Biochemist: The binder covers a surface of helices, strand and loops on YteA, a DegV domain-containing protein from Lactococcus lactis subsp. lactis.

The target is: MTFQIMTDSTADLSPYYIKKHHLTVLGMTVTVGEETYETIGEAALDNSTLLAAIKKGATVHTSQINSGQFLEVFKKFASADEELLYLAFSSGLSGTYQSALIAQDMVLEEFPSAKITVVDTLAAASGEGFLVEETVKLRDSGKSLTETLEVLSDIIPRLQSRFMVDDLNHLARGGRIPKAVALVGTMANIKPLLDVDPEGRLRQVTKVRGKKKAINQLLEKSLEEMDTAYPRLLISYSGTDEIAQEIKKQAMQKKGISDVDVRPLSPTIVTHTGDGTIAIFSISRKSRE

The starting minibinder is: MKLLKKTTFTLPFKRKIKGEDYFIDYVLVIPLYELEKDGEISYKVRIRLYRTGSTPAKDYKKN

Here is the predicted structure of the unmutated complex.
């Protein structure tokens, strides 16, 4: 029996990929001023609209997925006697994972034989998406849920997310980085570099003078540490994709790389990063430290 | 940190649901890592536990 795969709209997966691989995806919402938008489906918030609103100073925030929403989906799979694996947006960044755990318990009241598994990816954006895509490969190659969990337990802590933001204030305002850390220097040429720590939280790793130097450092570190068993980089951006496409071109020159893919950050992630973000995701030989 | 060995178990835990006994399976993954620092070798275990399916206790097969 093949297990079903679920994730959320923070994983940066395209509608085409979701449909092609039969994924179930729950959407978080984004509120811009007084208006609330979906992040998945035909009416999903467009990033250019979101970024324009942020530039004009609109109040923006995101809403997590609640246990009722998860329960409805979990009941659907349980009633069909299907095994479901949910790959969750990092527990270090959202209450969504905890809401899924609550629903996992609640579904047993109506469906005592439910086969629902919830995994904390400790990741976001295309890092979460990377793990979903690896899970799809495992399922489609005939791996059991248990075999898949064994692989995930190994690669989740080795998934490196390295990114540069223009401004830490968006992350601080959303509570995804301490406000004390957002007290950055006032010089525009100093770029904070961040990663995701072992607990799935964002942290500032260093500051680099100059955007070009900062980006080169993200790429060089990612390529240096990449596990050749996973010869793949994912690059996510907010705003225009010119820099991300240049990074792809440089990465493709590296021997042993089989795939470099560029994709936009989802609206939920853009709300917290703002414009000008570049992120690089890879599975490293080393666990997060 | 270098992975030396990974051992996986499925552990059933009994739970009463609607007056009936069920076993809830937990998949326990136990990786053993080797660390080298300043010429000294040490070892680290990083345990992962995943709750999975539920099976009526009377139907549960021990493996």
């Amino acid at each position: 029996m093949t297990f079903q795969i679920m994730t959320d709209s923070t994983a940066d997966l395209s509608p085409y990929y979701i449909k092609k691989h039969h994924l179930t995806v729950l959407g978080m919402t984004v509120t811009v001023g007084e208006e609330t938008y979906e992040t998945i489906g035909e009416a999903a918030l467009d990033n250019s609209t979101l970024l324009a609103a942020i530039k004009k100073g609109a109040t923006v925030h995101t809403s997590q997925i609640n246990s009722g929403q998860f329960l409805e989906v979990f009941k659907k799979f349980a009633s069909a006697d299907e095994e479901l694996l949910y790959l969750a947006f990092s527990s270090g960044l959202s209450g969504t994972y905890q809401s899924a755990l609550i629903a996992q318990d609640m579904v047993l009241e109506e469906f005592p034989s439910a086969k629902i598994t919830v995994v904390d990816t400790l990741a976001a954006a295309s890092g979460e998406g990377f793990l979903v895509e690896e899970t799809v490969k495992l399922r489609d190659s005939g791996k059991s849920l248990t075999e898949t969990l064994e692989v995930l337990s190994d690669i989740i802590p080795r998934l490196q997310s390295r990114f540069m933001v223009d401004d830490l204030n968006h992350l601080a305002r959303g509570g995804r980085i301490p406000k004390a850390v957002a007290l950055v220097g006032t010089m525009a040429n100093i770029k904070p570099l961040l990663d995701v720590d072992p607990e799935g939280r964002l942290r500032q790793v260093t500051k680099v003078r100059g955007k070009k130097k900062a980006i080169n450092q993200l790429l060089e570190k990612s390529l240096e540490e990449m596990d050749t068993a996973y010869p793949r980089l994912l690059i996510s951006y907010s705003g225009t994709d010119e820099i991300a496409q240049e990074i792809k071109k440089q990465a493709m020159q590296k021997k042993g790389i089989s795939d470099v893919d560029v994709r936009p950050l989802s609206p939920t992630i853009v709300t917290h990063t703002g414009d000008g973000t570049i992120a690089i995701f890879s599975i490293s030989r080393k666990s997060r430290e | 940190m270098k992975l030396l060995k990974k051992t996986t178990f499925t552990l059933p835990f009994k739970r009463k649901i609607k007056g009936e006994d069920y076993f809830i399976d937990y998949v326990l993954v136990i990786p053993l890592y080797e660390l080298e620092k300043d010429g000294e070798i040490s070892y680290k275990v990083r345990i992962r536990l995943y709750r999975t399916g539920s099976t009526p206790a009377k139907d549960y097969k021990k493996n």

How do they meet?

Structural biologist: Mostly through the binder's three strands. Its Y50 and T52 rest against target T117, V119, L145 and L149, while its R15 and R51 form salt bridges with target D105. All structures and binding effects here are computed rather than measured, and may be mistaken.

Biochemist: In the first trial, are M1R, V29K and R51W expected to increase affinity?

Structural biologist: No, a large decrease is expected. Binder V29 lies against target E150 and S153, and binder R51 against target Q104 and D105. Tryptophan cannot keep the salt bridge, but the variant has no reliable modelled placement, so the cause is uncertain.

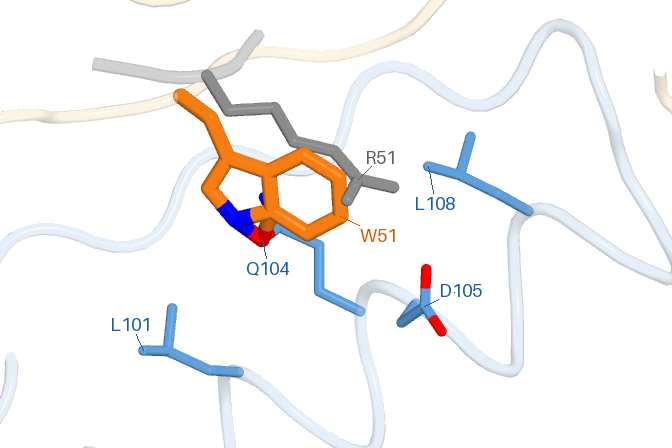
Binder R51W near target L101, Q104, D105 and L108, with the old side chain gray, the new one orange and target residues blue. The close-ups each come from a single predicted structure, whose polar contacts are dashed; the text follows the consensus of the predictions, so the two can differ.

Biochemist: Hypothetically, would M1H, V27L and S54A make binding worse or better?

Structural biologist: Much worse, by prediction. Binder V27 touches target L149, and binder S54 hydrogen-bonds to the backbone of target P112. Alanine lacks the hydroxyl for that bond, though the complex is too uncertain to show new contacts.

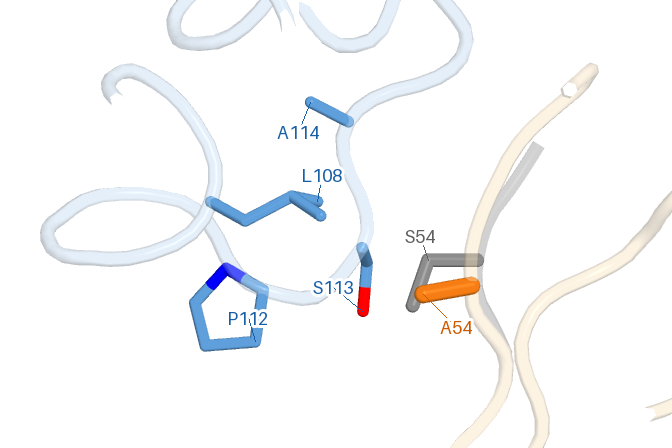
Binder S54A beside target L108, P112, S113 and A114.

Biochemist: Will M1E, R51F and T52L let the binder engage more strongly?

Structural biologist: No, far less strongly in the prediction, with no dependable docking. Phenylalanine removes a positive charge facing target D105, and leucine may crowd threonine's place against target T117 and L145.

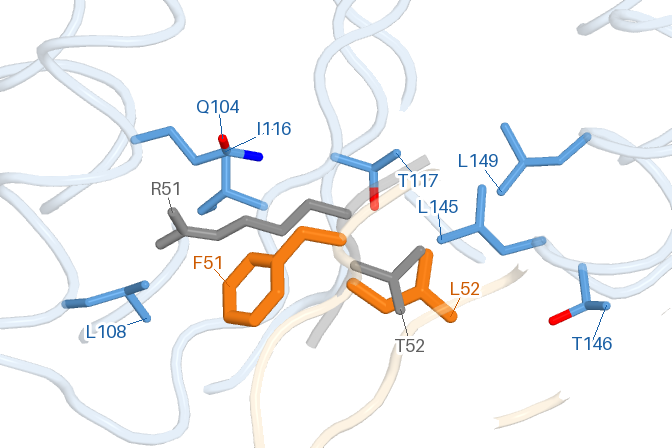
Binder R51F and T52L with target Q104, L108, T117 and L145.

Biochemist: What's the verdict on K18R, V27D and R51K?

Structural biologist: Unfavourable, with much weaker predicted binding. Aspartate puts a charge where valine meets the hydrophobic target L149, which could be costly. Without a trustworthy arrangement of the chains, that remains a guess.

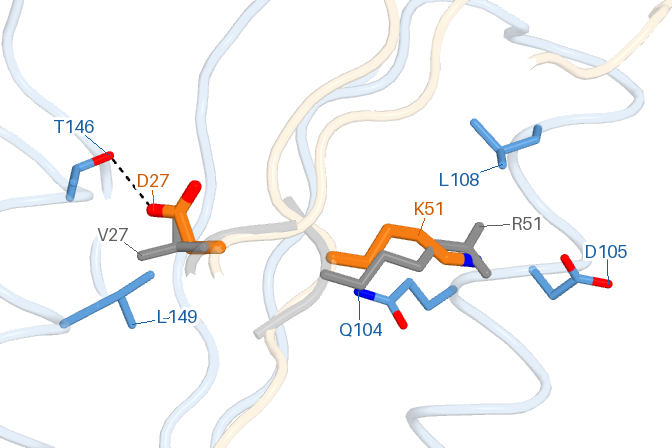
Binder R51K and V27D with target Q104, D105, T146 and L149.

Biochemist: Is the Y33D, R48K and G53M variant going to bind worse?

Structural biologist: Yes, it is predicted to be worse. Binder D33 gains a hydrogen bond to target S287, and binder M53 leans on target K115. However, lysine only grazes target S153, where arginine sits closely, and that loss may outweigh the gains. The starting design remains the incumbent, our best so far.

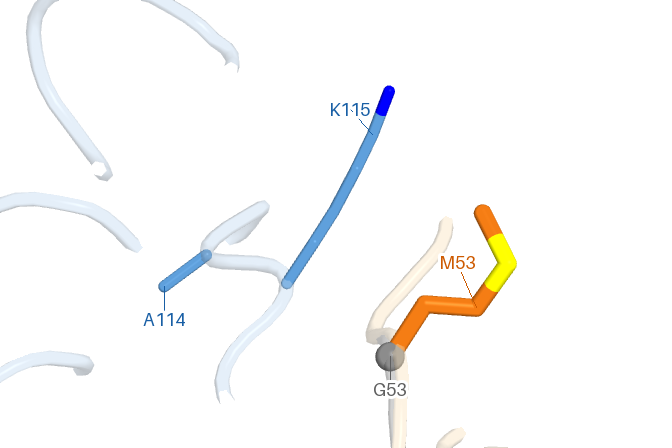
Binder G53M beside target A114 and K115.

Biochemist: If V29I, P31V and R46N were made, would binding suffer?

Structural biologist: No, predicted binding would actually improve. The larger I29 reaches target L149 while keeping E150 and S153. Binder N46 hydrogen-bonds to the backbone of target S153, whereas arginine hardly reaches the target. Binder position 31 makes no lasting contact either way.

Elsewhere, binder M1 settles against target R158 and K286, although binder V27 leaves target L149. A closer fit along the helix may explain the gain. All three mutations carry forward in the new incumbent.

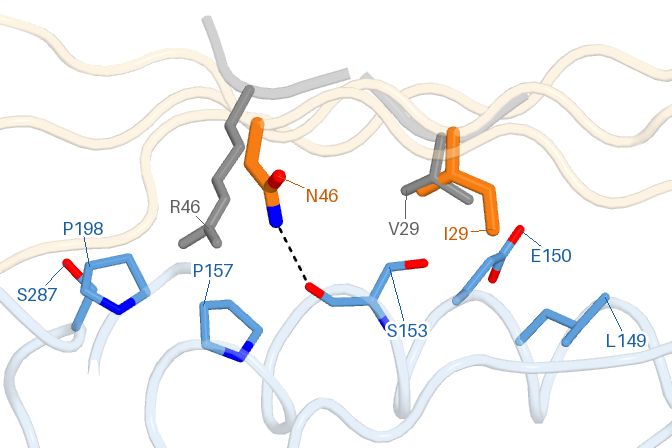
Binder V29I and R46N with target L149, E150, S153 and P157.

Biochemist: Are K44Q, R48N and Y50F expected to raise affinity over that incumbent?

Structural biologist: Yes, an increase is expected. Binder F50 keeps the ring against target V119 and L149 but gives up the hydrogen bond that the incumbent's tyrosine makes to target S153. Binder N48 now bonds to that serine, and binder Q44 preserves the bond to target S287.

Binder M1 and Y33 also gain hydrogen bonds to the backbones of target R285 and D154, respectively. Perhaps the site prefers a nonpolar ring plus a separate polar partner, though no mutation is isolated. This becomes the incumbent.

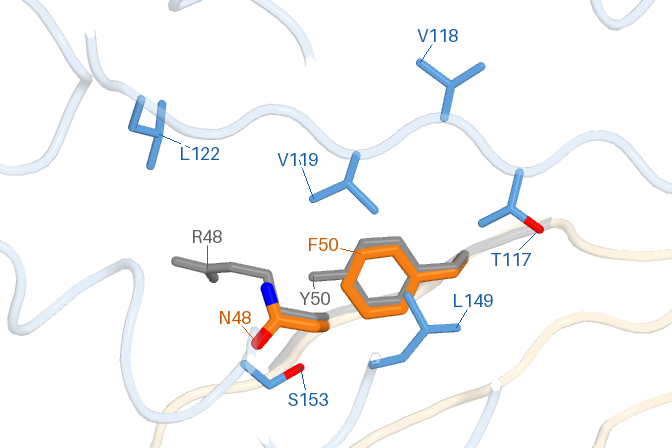
Binder Y50F and R48N with target V119, L149 and S153.

Biochemist: Would M1R, R15V and P56K make it a worse binder or a better one?

Structural biologist: Far worse, as modelled. Binder M1 nestles among target R158, R285, K286 and S287. Arginine there gains a salt bridge to target D154 but approaches the like-charged R158, while binder V15 loses the bridge to target D105. Either electrostatic cost could contribute. Binder position 56 stays peripheral.

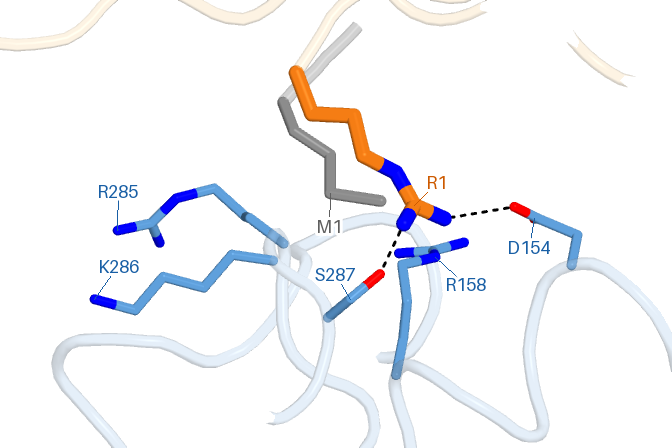
Binder M1R among target D154, R158, R285, K286 and S287.

Biochemist: Will M1L, V27Q and S54V let it engage more strongly?

Structural biologist: No, the computed binding is much weaker. Leucine keeps most of methionine's contacts, apart from target S287, and binder position 27 still just brushes target T146. Binder V54 loses serine's hydrogen bonds to target P112 and A114, but the contacts alone don't establish the cause.

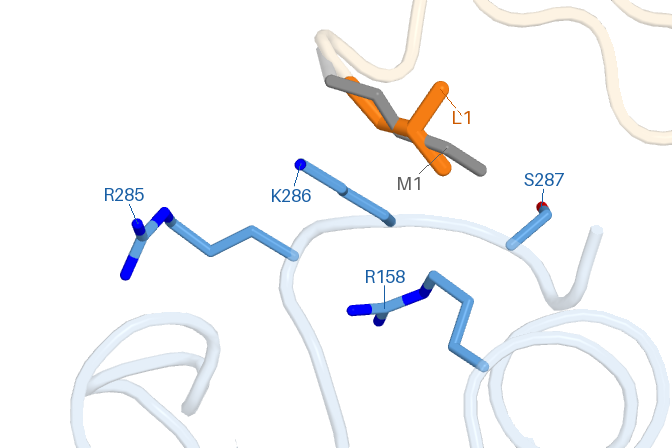
Binder M1L with target R158, R285, K286 and S287.

Biochemist: What's the verdict on the trial of K6L, F50H and S54N?

Structural biologist: Strongly unfavourable for predicted binding. Binder L6 still meets target E150, and binder N54 keeps the bond to target P112 but loses that to A114. Binder H50 stays against target V119 and L149, where its more polar ring may be a poorer match.

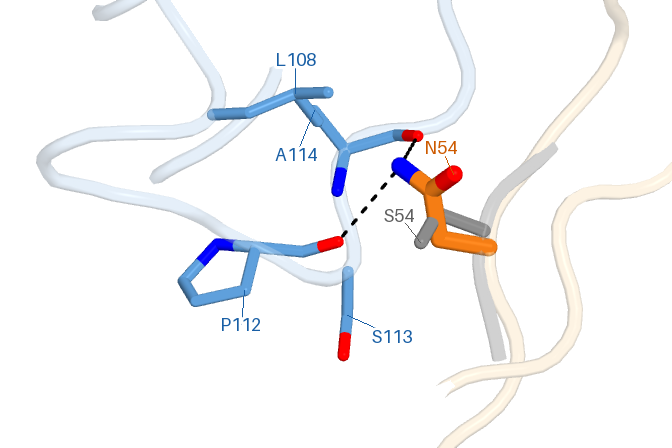
Binder S54N beside target L108, P112, S113 and A114.

Biochemist: Is the M1E, T8R and P56Q variant going to bind worse?

Structural biologist: Yes, far worse, according to the prediction. Binder E1 hydrogen-bonds to target S287 but abandons R158 and R285, despite their complementary charge. Binder R8 touches target T146 and gives up threonine's hydrogen bond to E150, while binder Q56 has no stable partner. The losses at binder positions 1 and 8 plausibly add up.

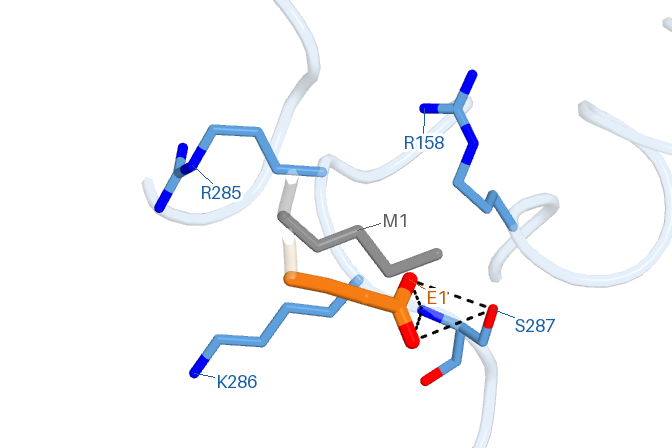
Binder M1E with target R158, R285, K286 and S287.

Biochemist: If M1Y, Y22A and S54L were made, would binding suffer?

Structural biologist: No, it is predicted to hold about steady. Binder Y1 retains contact with target R285 and K286, while binder A22 loses the ring's contact with target P112. Binder L54 trades serine's hydrogen bonds for nonpolar contact with target L108 and P112, which may compensate. The incumbent stays.

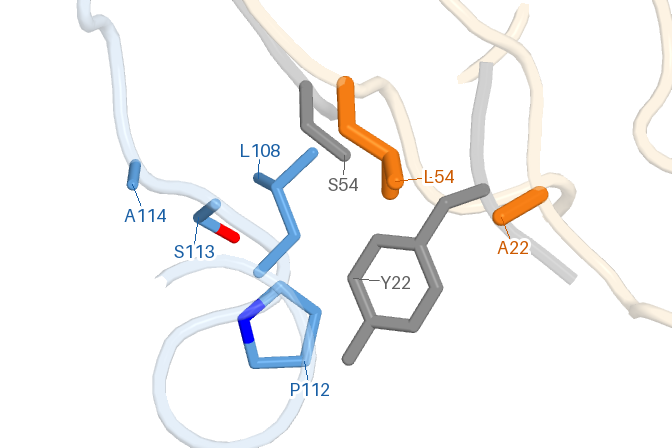
Binder S54L and Y22A with target L108, P112, S113 and A114.

Biochemist: Are I24A, Q44E and R51K expected to increase affinity?

Structural biologist: No, a large decrease is expected. Yet binder E44 still bonds to target S287, and binder K51 keeps target Q104 and the D105 salt bridge. Binder A24 loses only a glancing contact with target L108, and binder S54 slips off target S113. These contacts don't explain so large a drop.

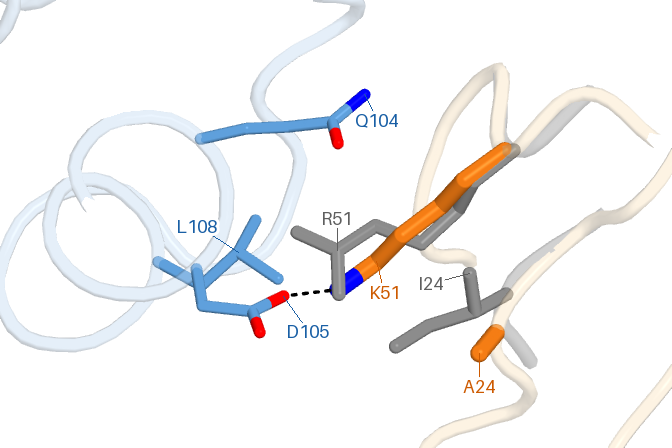
Binder R51K and I24A with target Q104, D105 and L108.

Biochemist: Hypothetically, would I29N, R51Y and S54Q make binding worse or better?

Structural biologist: Much worse, in a prediction that gives no credible bound arrangement. Asparagine replaces a hydrophobic partner of target L149, tyrosine cannot form a salt bridge with target D105, and glutamine lengthens the side chain near target P112. Any of these might contribute.

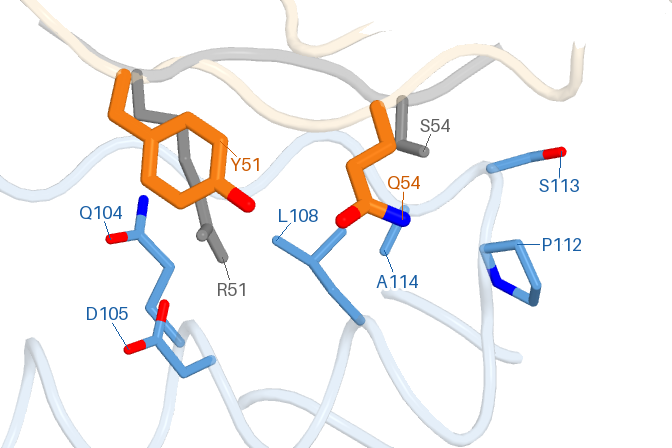
Binder R51Y and S54Q with target Q104, D105, P112 and A114.

Biochemist: Which design is best overall?

Structural biologist: The one carrying V29I, P31V, K44Q, R46N, R48N and Y50F. It is predicted to bind far better than the start, with a confidently modelled interface.

Its sequence is: MKLLKKTTFTLPFKRKIKGEDYFIDYVLIIVLYELEKDGEISYQVNINLFRTGSTPAKDYKKN

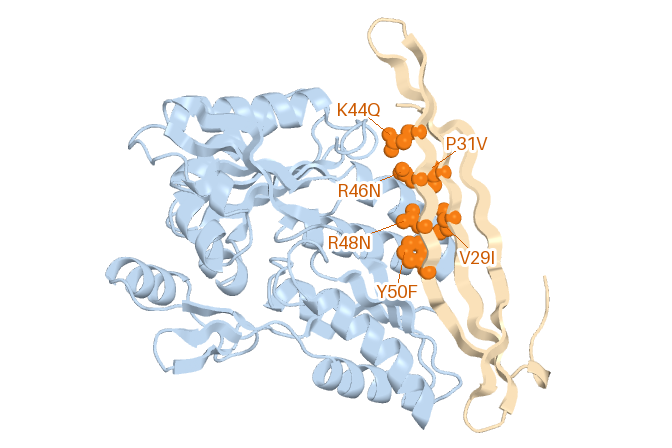
The whole final complex, with the target pale blue, the binder pale orange and side chains that differ from the start as orange spheres.

Biochemist: So what does this target want from a binder?

Structural biologist: The predictions favour hydrophobic binder residues, I29 and F50, over the target patch around V119 and L149. Alongside, they favour neutral amides at binder positions 44, 46 and 48, with Q44 bonding to target S287 and N48 to target S153. They also favour keeping binder R15 and R51 opposite target D105, binder T8 at target E150, binder M1 beside target R285, and binder T52 and S54 bonded to the backbones of target I116 and A114.

Avoid charge at binder position 1, polar residues at 29, histidine at 50 and replacing R51, even with lysine. Serine is the safer choice at 54, although leucine is tolerated alongside M1Y and Y22A. Because every trial combines mutations, each of these preferences is an inference.